# Refining an antibody Fv against a BON domain-containing protein

The starting design is an antibody Fv set against a BON domain-containing protein from Chitinophagaceae. All structures and affinity changes described here are computed predictions, not measurements.

Target: MSSSDFDKHSEELQEKVRLSREAFEIATQLGMKLRTRFQIADLNVAATIQQELVITGRIKSETEREEIMQFLYTEMPGWHINLNLSSVQE

Starting design: VH: QVQLQQSGAELARPGASVKLSCKASGYTFTSGWMQWLKQRPGQGLEWIGAIYPYNGDTKFTQKFKDKATLTADKSSTTAYMQLSSLASEDSAVYYCARGYGLRPYLAYWGQGTTLTVSS VL: QAVVTQESALTTSPGETVTLTCRSSTGAVTEDHYANWVQEKPDHLFTGLIGGTSNRIPGVPARFSGSLIGDKAALIITGAQTEDEAIYFCALTYIGLWVFGGGTKLTVL

Predicted starting complex, target first:
């Protein structure tokens, strides 16, 4: 690995670190908004450096699931949303 | 620096197909959607759709759903748009664009590819 | 089918503050429309200015700012300069899809 290749490799790693920090901040902010607006038990919000959003938790009904999905489409334009919510009846 | 380098001008006949390319550099190619836009002379911009290079998922406006096909090659960090069944209304400048970091802003734009469809 | 409407043209002078607006046919523009402002200069040179209503993209001069004013999104150029003569597009999202306004041609005399 040449000196030039090492420098490029180091900068790629630093970019991934910056993107990971950004993803964590985004997930944290979204988690706070979701907790304020909805009642979701055991809520977990994760965001990846690929703009993938993974949300898990438990809700009371499928009506609430639809409301949460609509909120996410509005709040997270340009993200790929993976909403894994279960209901009490499930 | 984010850089989107688009393929050169295209001249095509009605009924043909064309494949436009957008070579990305200066960022993690799989960390967001690549947007595609159309601008006809004297008209504003139209959003065509987007591709998610990480897994190849796409979304389109209804107008372009049967006109455009989006693909991406992760190894070459290149996005592609194929336009089919070309007609005179497809003559336009086509752009690729992407967000800033993980934010889906319309931040960075390619230089555009001019497509001319003539008999 | 949402329609995004902008002033077709505005004229200003160097040093003046000018405000461009962006209206949605569906009602008031909110933070949920994720308003973006894009500058077009000759020849087809597009540059993002503002995303998510008010967030300046890095490298964009501080004289450009974005906000919501009344029912509209706004791009504010504080102390316009001659190089700001351009076409400015607004884009709003509707359930993850972008709709552009017709663009505002800004003349700086």
């Amino acid at each position: 690995m040449s000196s030039s290749d090492f420098d490029k490799h180091s900068e790629e790693l630093q970019e991934k670190v910056r993107l990971s920090r950004e993803a964590f901040e985004i997930a944290t902010q979204l988690g706070m908004k979701l907790r304020t607006r909805f009642q979701i038990a055991d809520l977990n919000v994760a965001a990846t450096i690929q703009q993938e959003l993974v949300i898990t938790g438990r809700i009371k009904s499928e009506t609430e699931r639809e409301e949460i999905m609509q909120f996410l489409y509005t709040e997270m334009p340009g993200w790929h949303i993976n909403l894994n919510l279960s209901s009490v009846q499930e | 620096q984010v850089q989107l380098q688009q393929s050169g001008a295209e001249l095509a006949r009605p009924g043909a197909s064309v494949k436009l390319s957008c070579k990305a550099s200066g960022y993690t190619f799989t960390s967001g959607w690549m947007q595609w836009l159309k601008q006809r002379p004297g008209q504003g911009l139209e959003w065509i759709g987007a591709i998610y290079p990480y897994n190849g998922d796409t979304k389109f406006t209804q107008k372009f759903k049967d006109k455009a096909t989006l693909t991406a090659d992760k190894s070459s960090t290149t996005a592609y748009m194929q336009l089919s069944s070309l007609a005179s209304e497809d003559s336009a400048v086509y752009y690729c664009a992407r967000g800033y970091g993980l934010r889906p802003y319309l931040a960075y734009w390619g230089q555009g590819t001019t497509l001319t469809v003539s008999s | 089918q949402a329609v995004v409407t902008q002033e077709s043209a505005l004229t200003t002078s160097p040093g003046e503050t000018v405000t461009l607006t962006c209206r949605s046919s569906t009602g008031a523009v909110t933070e949920d429309h994720y308003a973006n402002w894009v500058q077009e200069k000759p020849d087809h040179l597009f540059t993002g200015l503002i995303g998510g209503t008010s967030n300046r993209i890095p490298g964009v001069p501080a004289r450009f700012s974005g906000s919501l004013i009344g029912d509209k999104a706004a791009l504010i150029i504080t102390g316009a300069q001659t190089e700001d003569e351009a076409i400015y597009f607004c884009a709003l999202t509707y359930i993850g899809l972008w709709v552009f306004g017709g663009g505002t041609k800004l003349t700086v005399l």

Numbering runs sequentially along each chain, without an antibody scheme. Heavy-chain CDR-H3 lies against a target helix around Leu19 and Glu22, while CDR-H1 and CDR-H2 meet the target's Gln50, Gln51, Gly78 and His80. The light chain covers the target's Tyr73 to Pro77. Each round modifies the best design so far and is compared with it.

## Round 1

Heavy-chain Gly32Ala adds a methyl group to a CDR-H1 residue that only grazes the target's Gln50 and Gln51. Predicted affinity falls, and glycine stays. The variant cannot be placed reliably on the target, so the reason is uncertain, but this position may need glycine's small size or backbone freedom.

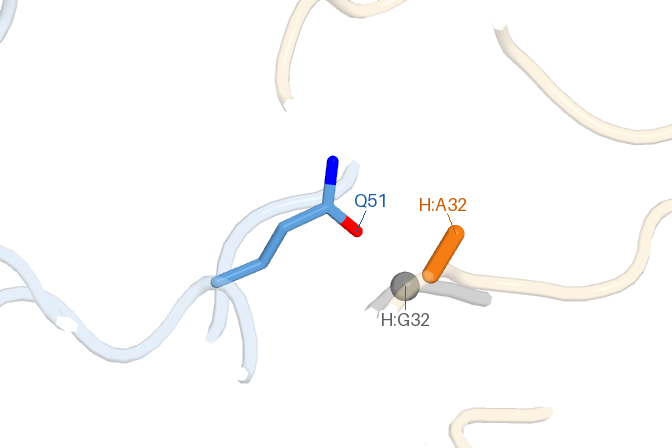
Heavy-chain Gly32Ala beside target Gln51, with the old side chain gray, the new one orange and the target blue. Throughout, dashed lines are the polar contacts of just the one model drawn; only those that persist from model to model count as bonds in the text.

## Round 2

Heavy-chain Arg103His + Pro104His replaces two CDR-H3 residues: an arginine salt-bridged to the target's Glu22 and a proline resting on its Pro77. Predicted affinity decreases, and both are rejected. No dependable pose emerges. Histidine, shorter than arginine and mostly neutral, probably cannot sustain the salt bridge, and losing proline may loosen the loop.

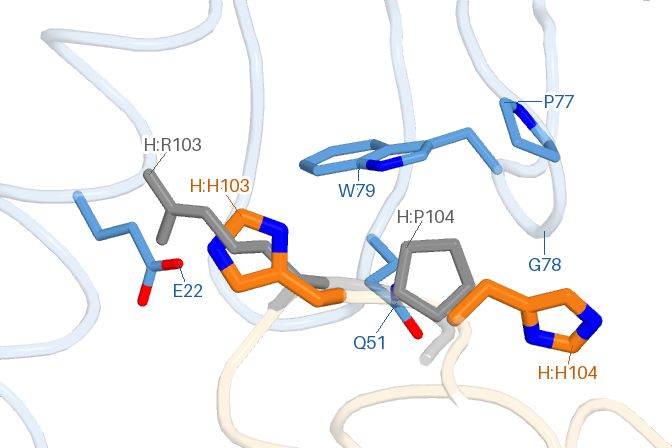
Heavy-chain Arg103His + Pro104His near target Glu22, Gln51, Pro77 and Trp79.

## Round 3

Heavy-chain Trp33Tyr alters a CDR-H1 residue that packs on the target's Gly78 and hydrogen-bonds to that residue's backbone and to Gln51. Predicted affinity rises, and Tyr33 is carried forward.

Tyrosine gives up both hydrogen bonds but lies against His80 as well as Gly78. Heavy-chain Gly32 gains a backbone-to-backbone hydrogen bond with target Gln50, and light-chain Tyr34 reaches Glu75, although heavy-chain Leu102 loses a bond to Glu22. The smaller ring may let CDR-H1 settle closer.

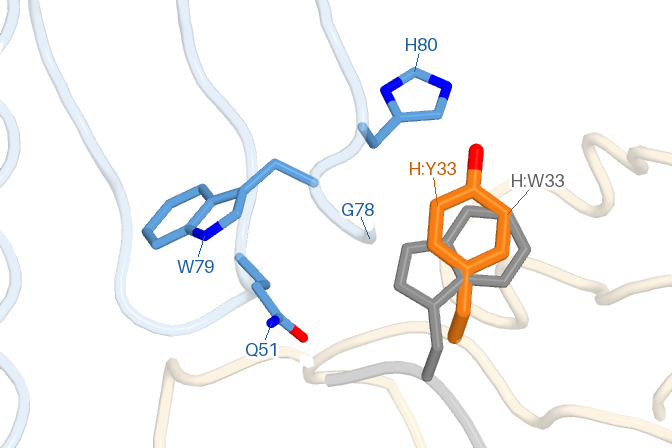
Heavy-chain Trp33Tyr with target Gln51, Gly78, Trp79 and His80.

## Round 4

Heavy-chain Gly101Tyr + light-chain Ile95Met changes both CDR3 loops. The glycine scarcely reaches the target's Leu19, and the isoleucine packs on its Tyr73. The pair increases predicted affinity and is kept. Tyr101 now covers Leu19, while the longer, flexible Met95 spans Gln70 and Tyr73. Either addition of nonpolar packing could account for the gain.

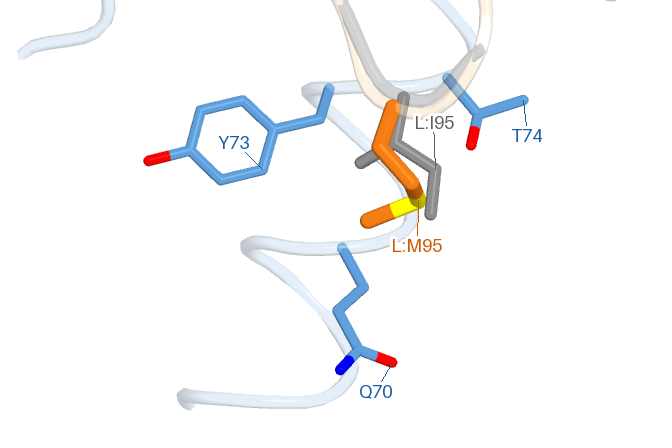
Light-chain Ile95Met with target Gln70, Tyr73 and Thr74.

## Round 5

In heavy-chain Thr30Arg + Ser31Ile, the threonine brushes the target's Gln50 and the serine hydrogen-bonds to the backbone of its Ile49. Predicted affinity falls, so neither is retained. Arg30 finds no lasting partner, and Ile31 only skims Leu19, Ile49 and Gln51. The likely cost is a hydrogen bond lost with little packing in return.

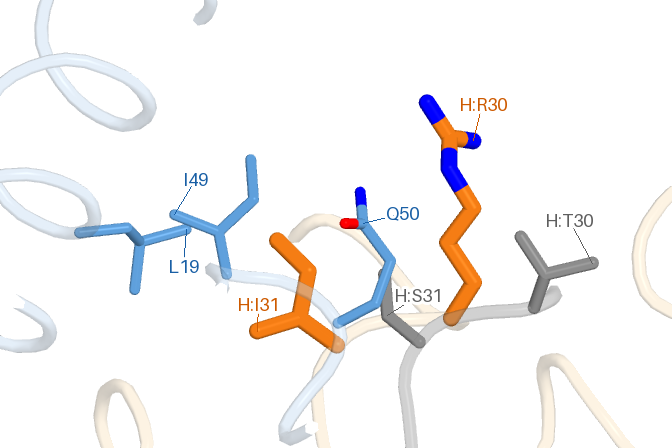
Heavy-chain Thr30Arg + Ser31Ile near target Leu19, Ile49 and Gln50.

## Round 6

Heavy-chain Thr28Ile + light-chain Thr93Ser replaces two threonines. The first bonded to the target's Glu15 at the start but now has no stable contact; the second packs on its Pro77. Predicted affinity rises, and both join the design. Ile28 leans on Lys16, probably along its hydrocarbon stem, and Ser93 still touches Pro77. The new contact is a plausible cause, though neither substitution is tested alone.

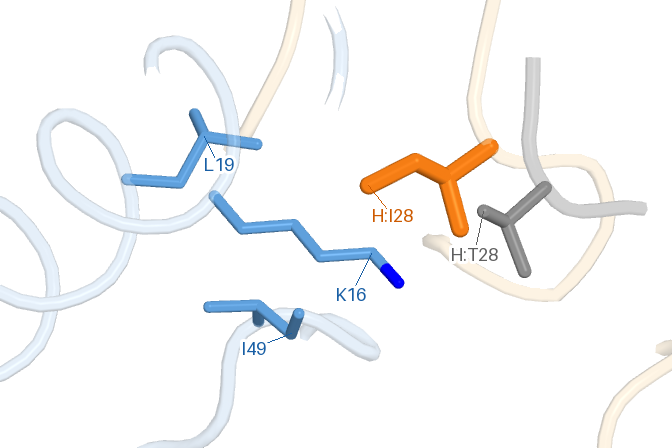
Heavy-chain Thr28Ile near target Lys16, Leu19 and Ile49.

## Round 7

Heavy-chain Thr30Asn + Tyr52His pairs a position at the fringe of the target's Gln50 with a central CDR-H2 residue. Tyr52 packs on Gln50 and His80 and hydrogen-bonds to the Gln50 backbone. Predicted affinity falls sharply, and the pair is discarded.

Asn30 remains peripheral, and His52 keeps the Gln50 contacts but misses His80. Despite some new contacts elsewhere, heavy-chain Tyr33 also leaves His80, and Ser31 and Gly32 lose their bonds to the target backbone. The smaller ring may fail to support this network.

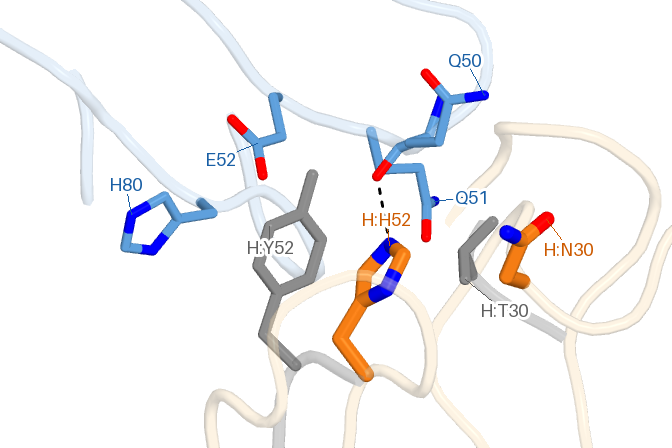
Heavy-chain Thr30Asn + Tyr52His with target Gln50, Gln51, Glu52 and His80.

## Round 8

Light-chain Asp32Tyr + Tyr34Asn reworks CDR-L1. The aspartate touches the target's Thr74 near the like-charged Glu75, while the tyrosine packs on Glu75 and Pro77 and hydrogen-bonds to the Glu75 backbone. There is a decrease in predicted affinity, and both are dropped. Tyr32 keeps the Thr74 contact, but Asn34 hardly reaches Pro77, and light-chain Gly96 loses a backbone bond to Tyr73. These losses probably outweigh any relief of charge repulsion.

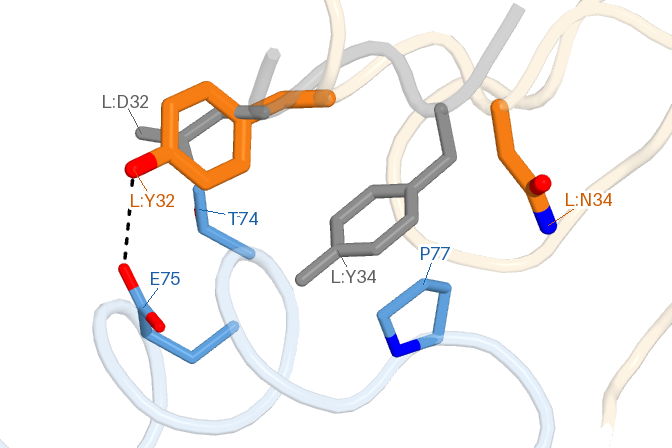
Light-chain Asp32Tyr + Tyr34Asn with target Thr74, Glu75 and Pro77.

## Round 9

Heavy-chain Pro104Lys puts a long, charged side chain where proline meets the target's Pro77. Predicted affinity falls steeply, so proline stays. The Fv adopts a different pose, with Lys104 against Glu15. This single substitution suggests that proline's compact, rigid ring helps hold CDR-H3 in place.

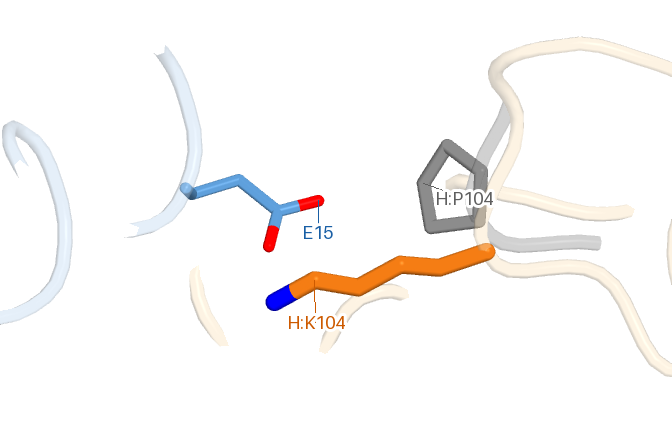
Heavy-chain Pro104Lys and target Glu15, with the earlier binder superimposed on this model.

## Round 10

Heavy-chain Tyr52Trp enlarges the ring that contacts the target's Gln50 and His80. Predicted affinity decreases, and tyrosine is retained. Yet Trp52 preserves those contacts, including the hydrogen bond, and adds Glu52, while other heavy-chain residues gain contacts with Glu15 and Glu22. The contacts do not explain this result.

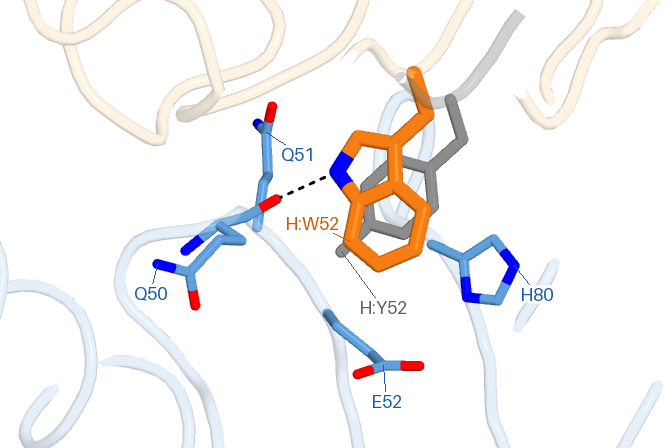
Heavy-chain Tyr52Trp with target Gln50, Gln51, Glu52 and His80.

## Round 11

Heavy-chain Tyr33Pro + Pro104Gln replaces the tyrosine on the target's Gly78 and His80 and the proline on its Pro77. A large fall in predicted affinity rules out the pair. Gln104 packs on Pro77 and Gly78 and bonds to Gln51, but Pro33 makes only glancing contact. Heavy-chain Ser31, Gly32 and Tyr52 all lose their bonds to the Ile49–Gln50 backbone, with Tyr52 switching to Gly78. Proline may distort CDR-H1, and CDR-H3 may also miss its own proline.

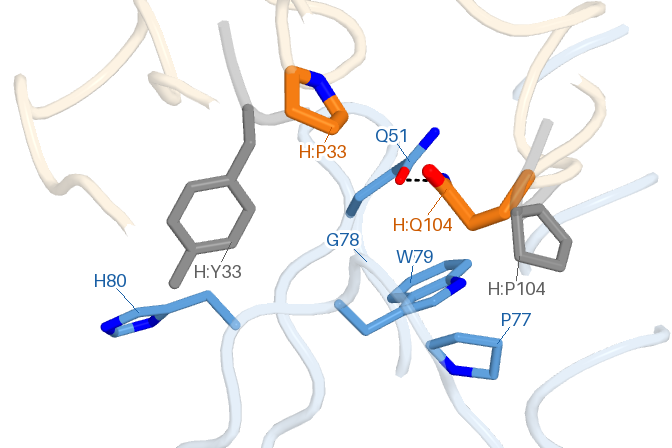
Heavy-chain Tyr33Pro + Pro104Gln with target Gln51, Pro77, Gly78 and His80.

## Round 12

Heavy-chain Tyr33Trp + Tyr54Gly restores the original tryptophan at the Gly78–His80 contact and removes a CDR-H2 ring that packs on the target's Gln50. Predicted affinity decreases greatly, and both tyrosines stay. Trp33 now meets Arg18, Gly54 has no steady partner, and packing on Lys16, Gln50 and Tyr73 is lost elsewhere. The Fv appears to shift, perhaps because reversing round 3 compounds the loss of Tyr54.

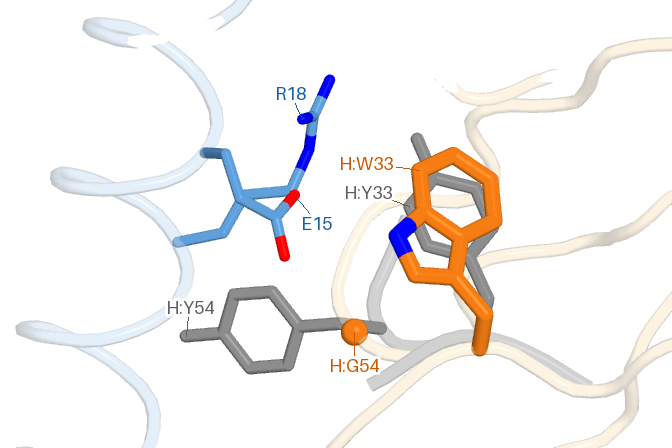
Heavy-chain Tyr33Trp + Tyr54Gly and target Glu15 and Arg18, with the earlier binder superimposed on this model.

## Round 13

Heavy-chain Tyr101Lys + Leu102Ala changes the middle of CDR-H3. Tyr101 covers the target's Leu19, and Leu102 nestles among Leu19, Glu22, Ala23, Ile26, Gln51 and Trp79. Predicted affinity falls, and the pair is set aside. Lys101 contacts Glu22 and Gln51 but approaches the like-charged Arg18, while Ala102 reaches only Glu22 and Trp79. Poorer filling of the largely hydrophobic pocket and charge repulsion may both contribute.

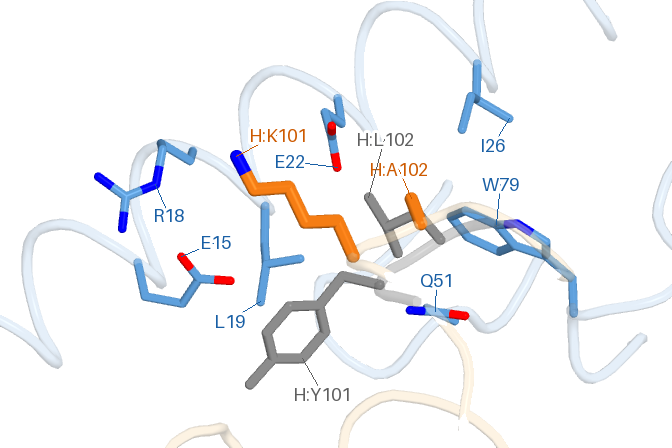
Heavy-chain Tyr101Lys + Leu102Ala with target Arg18, Leu19, Glu22, Ile26 and Trp79.

## Round 14

Light-chain Asp32Glu + Gly96Glu lengthens the acidic residue near the target's Thr74 and Glu75 and replaces a CDR-L3 glycine whose backbone bonds to that of Tyr73. Predicted affinity falls substantially, and neither is kept. In the altered pose, Glu32 has no persistent contact and Glu96 lies near the target's Glu11 and Glu15. Extra negative charge probably suits this surface poorly, and position 96 may lack room for a side chain.

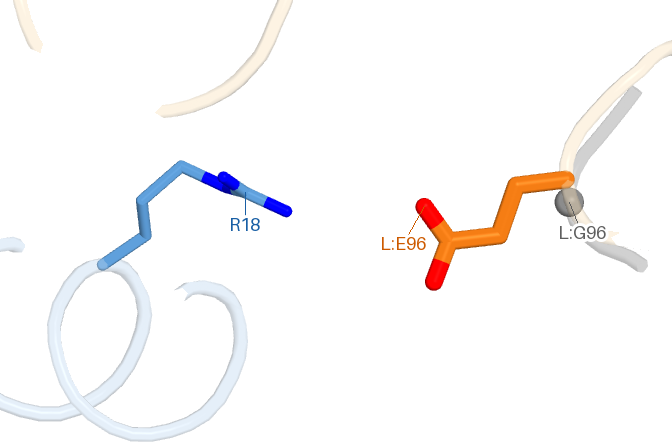
Light-chain Gly96Glu and target Arg18, with the earlier binder superimposed on this model.

## Round 15

Heavy-chain Asn55Ile + light-chain Asp32Arg changes a CDR-H2 residue at the edge of the target's His80 and reverses the charge beside its Glu75. Predicted affinity increases, and both are adopted. Ile55 packs on His80, while Arg32 keeps the Thr74 contact and forms a salt bridge with Glu75, albeit near the target's positive Lys33. Turning repulsion into attraction and adding packing could both help; their shares are unknown.

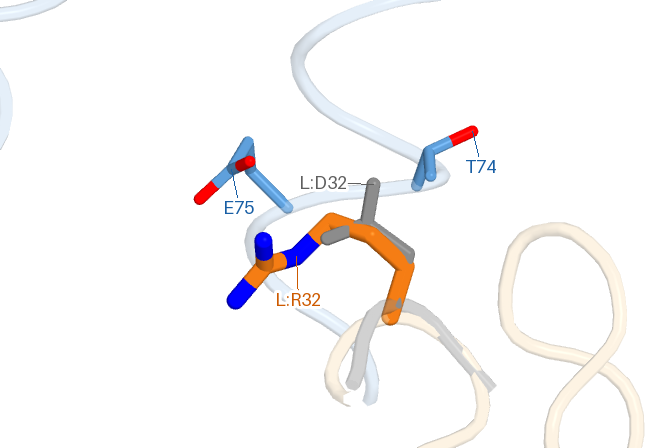
Light-chain Asp32Arg with target Thr74 and Glu75.

## What the target favors

Round 15 gives the best design overall, with a confidently modelled interface and far higher predicted affinity than the start. It carries heavy-chain Thr28Ile + Trp33Tyr + Asn55Ile + Gly101Tyr and light-chain Asp32Arg + Thr93Ser + Ile95Met.

Final design: VH: QVQLQQSGAELARPGASVKLSCKASGYIFTSGYMQWLKQRPGQGLEWIGAIYPYIGDTKFTQKFKDKATLTADKSSTTAYMQLSSLASEDSAVYYCARGYYLRPYLAYWGQGTTLTVSS VL: QAVVTQESALTTSPGETVTLTCRSSTGAVTERHYANWVQEKPDHLFTGLIGGTSNRIPGVPARFSGSLIGDKAALIITGAQTEDEAIYFCALSYMGLWVFGGGTKLTVL

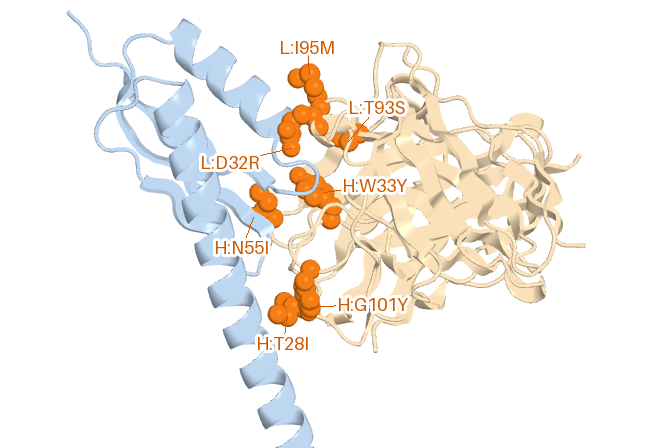
The final complex, with the target pale blue, the binder pale orange and side chains that differ from the start as orange spheres.

Against the target's Leu19 helix, the predictions favor a heavy chain with an aromatic ring at 101, leucine filling the pocket at 102 and arginine at 103 pairing with Glu22. Around Gln50 and His80, they favor heavy-chain tyrosines at 33, 52 and 54, with Ser31 and Gly32 bonding to the target backbone. Nonpolar residues suit the margins: heavy-chain Ile28 on Lys16 and Ile55 on His80, and light-chain Met95 on Gln70 and Tyr73. The target's Glu75 is best matched by light-chain Arg32 and Tyr34, and its Pro77 by heavy-chain Pro104. Several of these preferences rest on paired substitutions.

The predictions argue against enlarging heavy-chain Gly32, exchanging Tyr52 for a larger or smaller ring, replacing Pro104, stripping hydrophobic bulk from CDR-H3, or placing acidic residues on the light-chain face.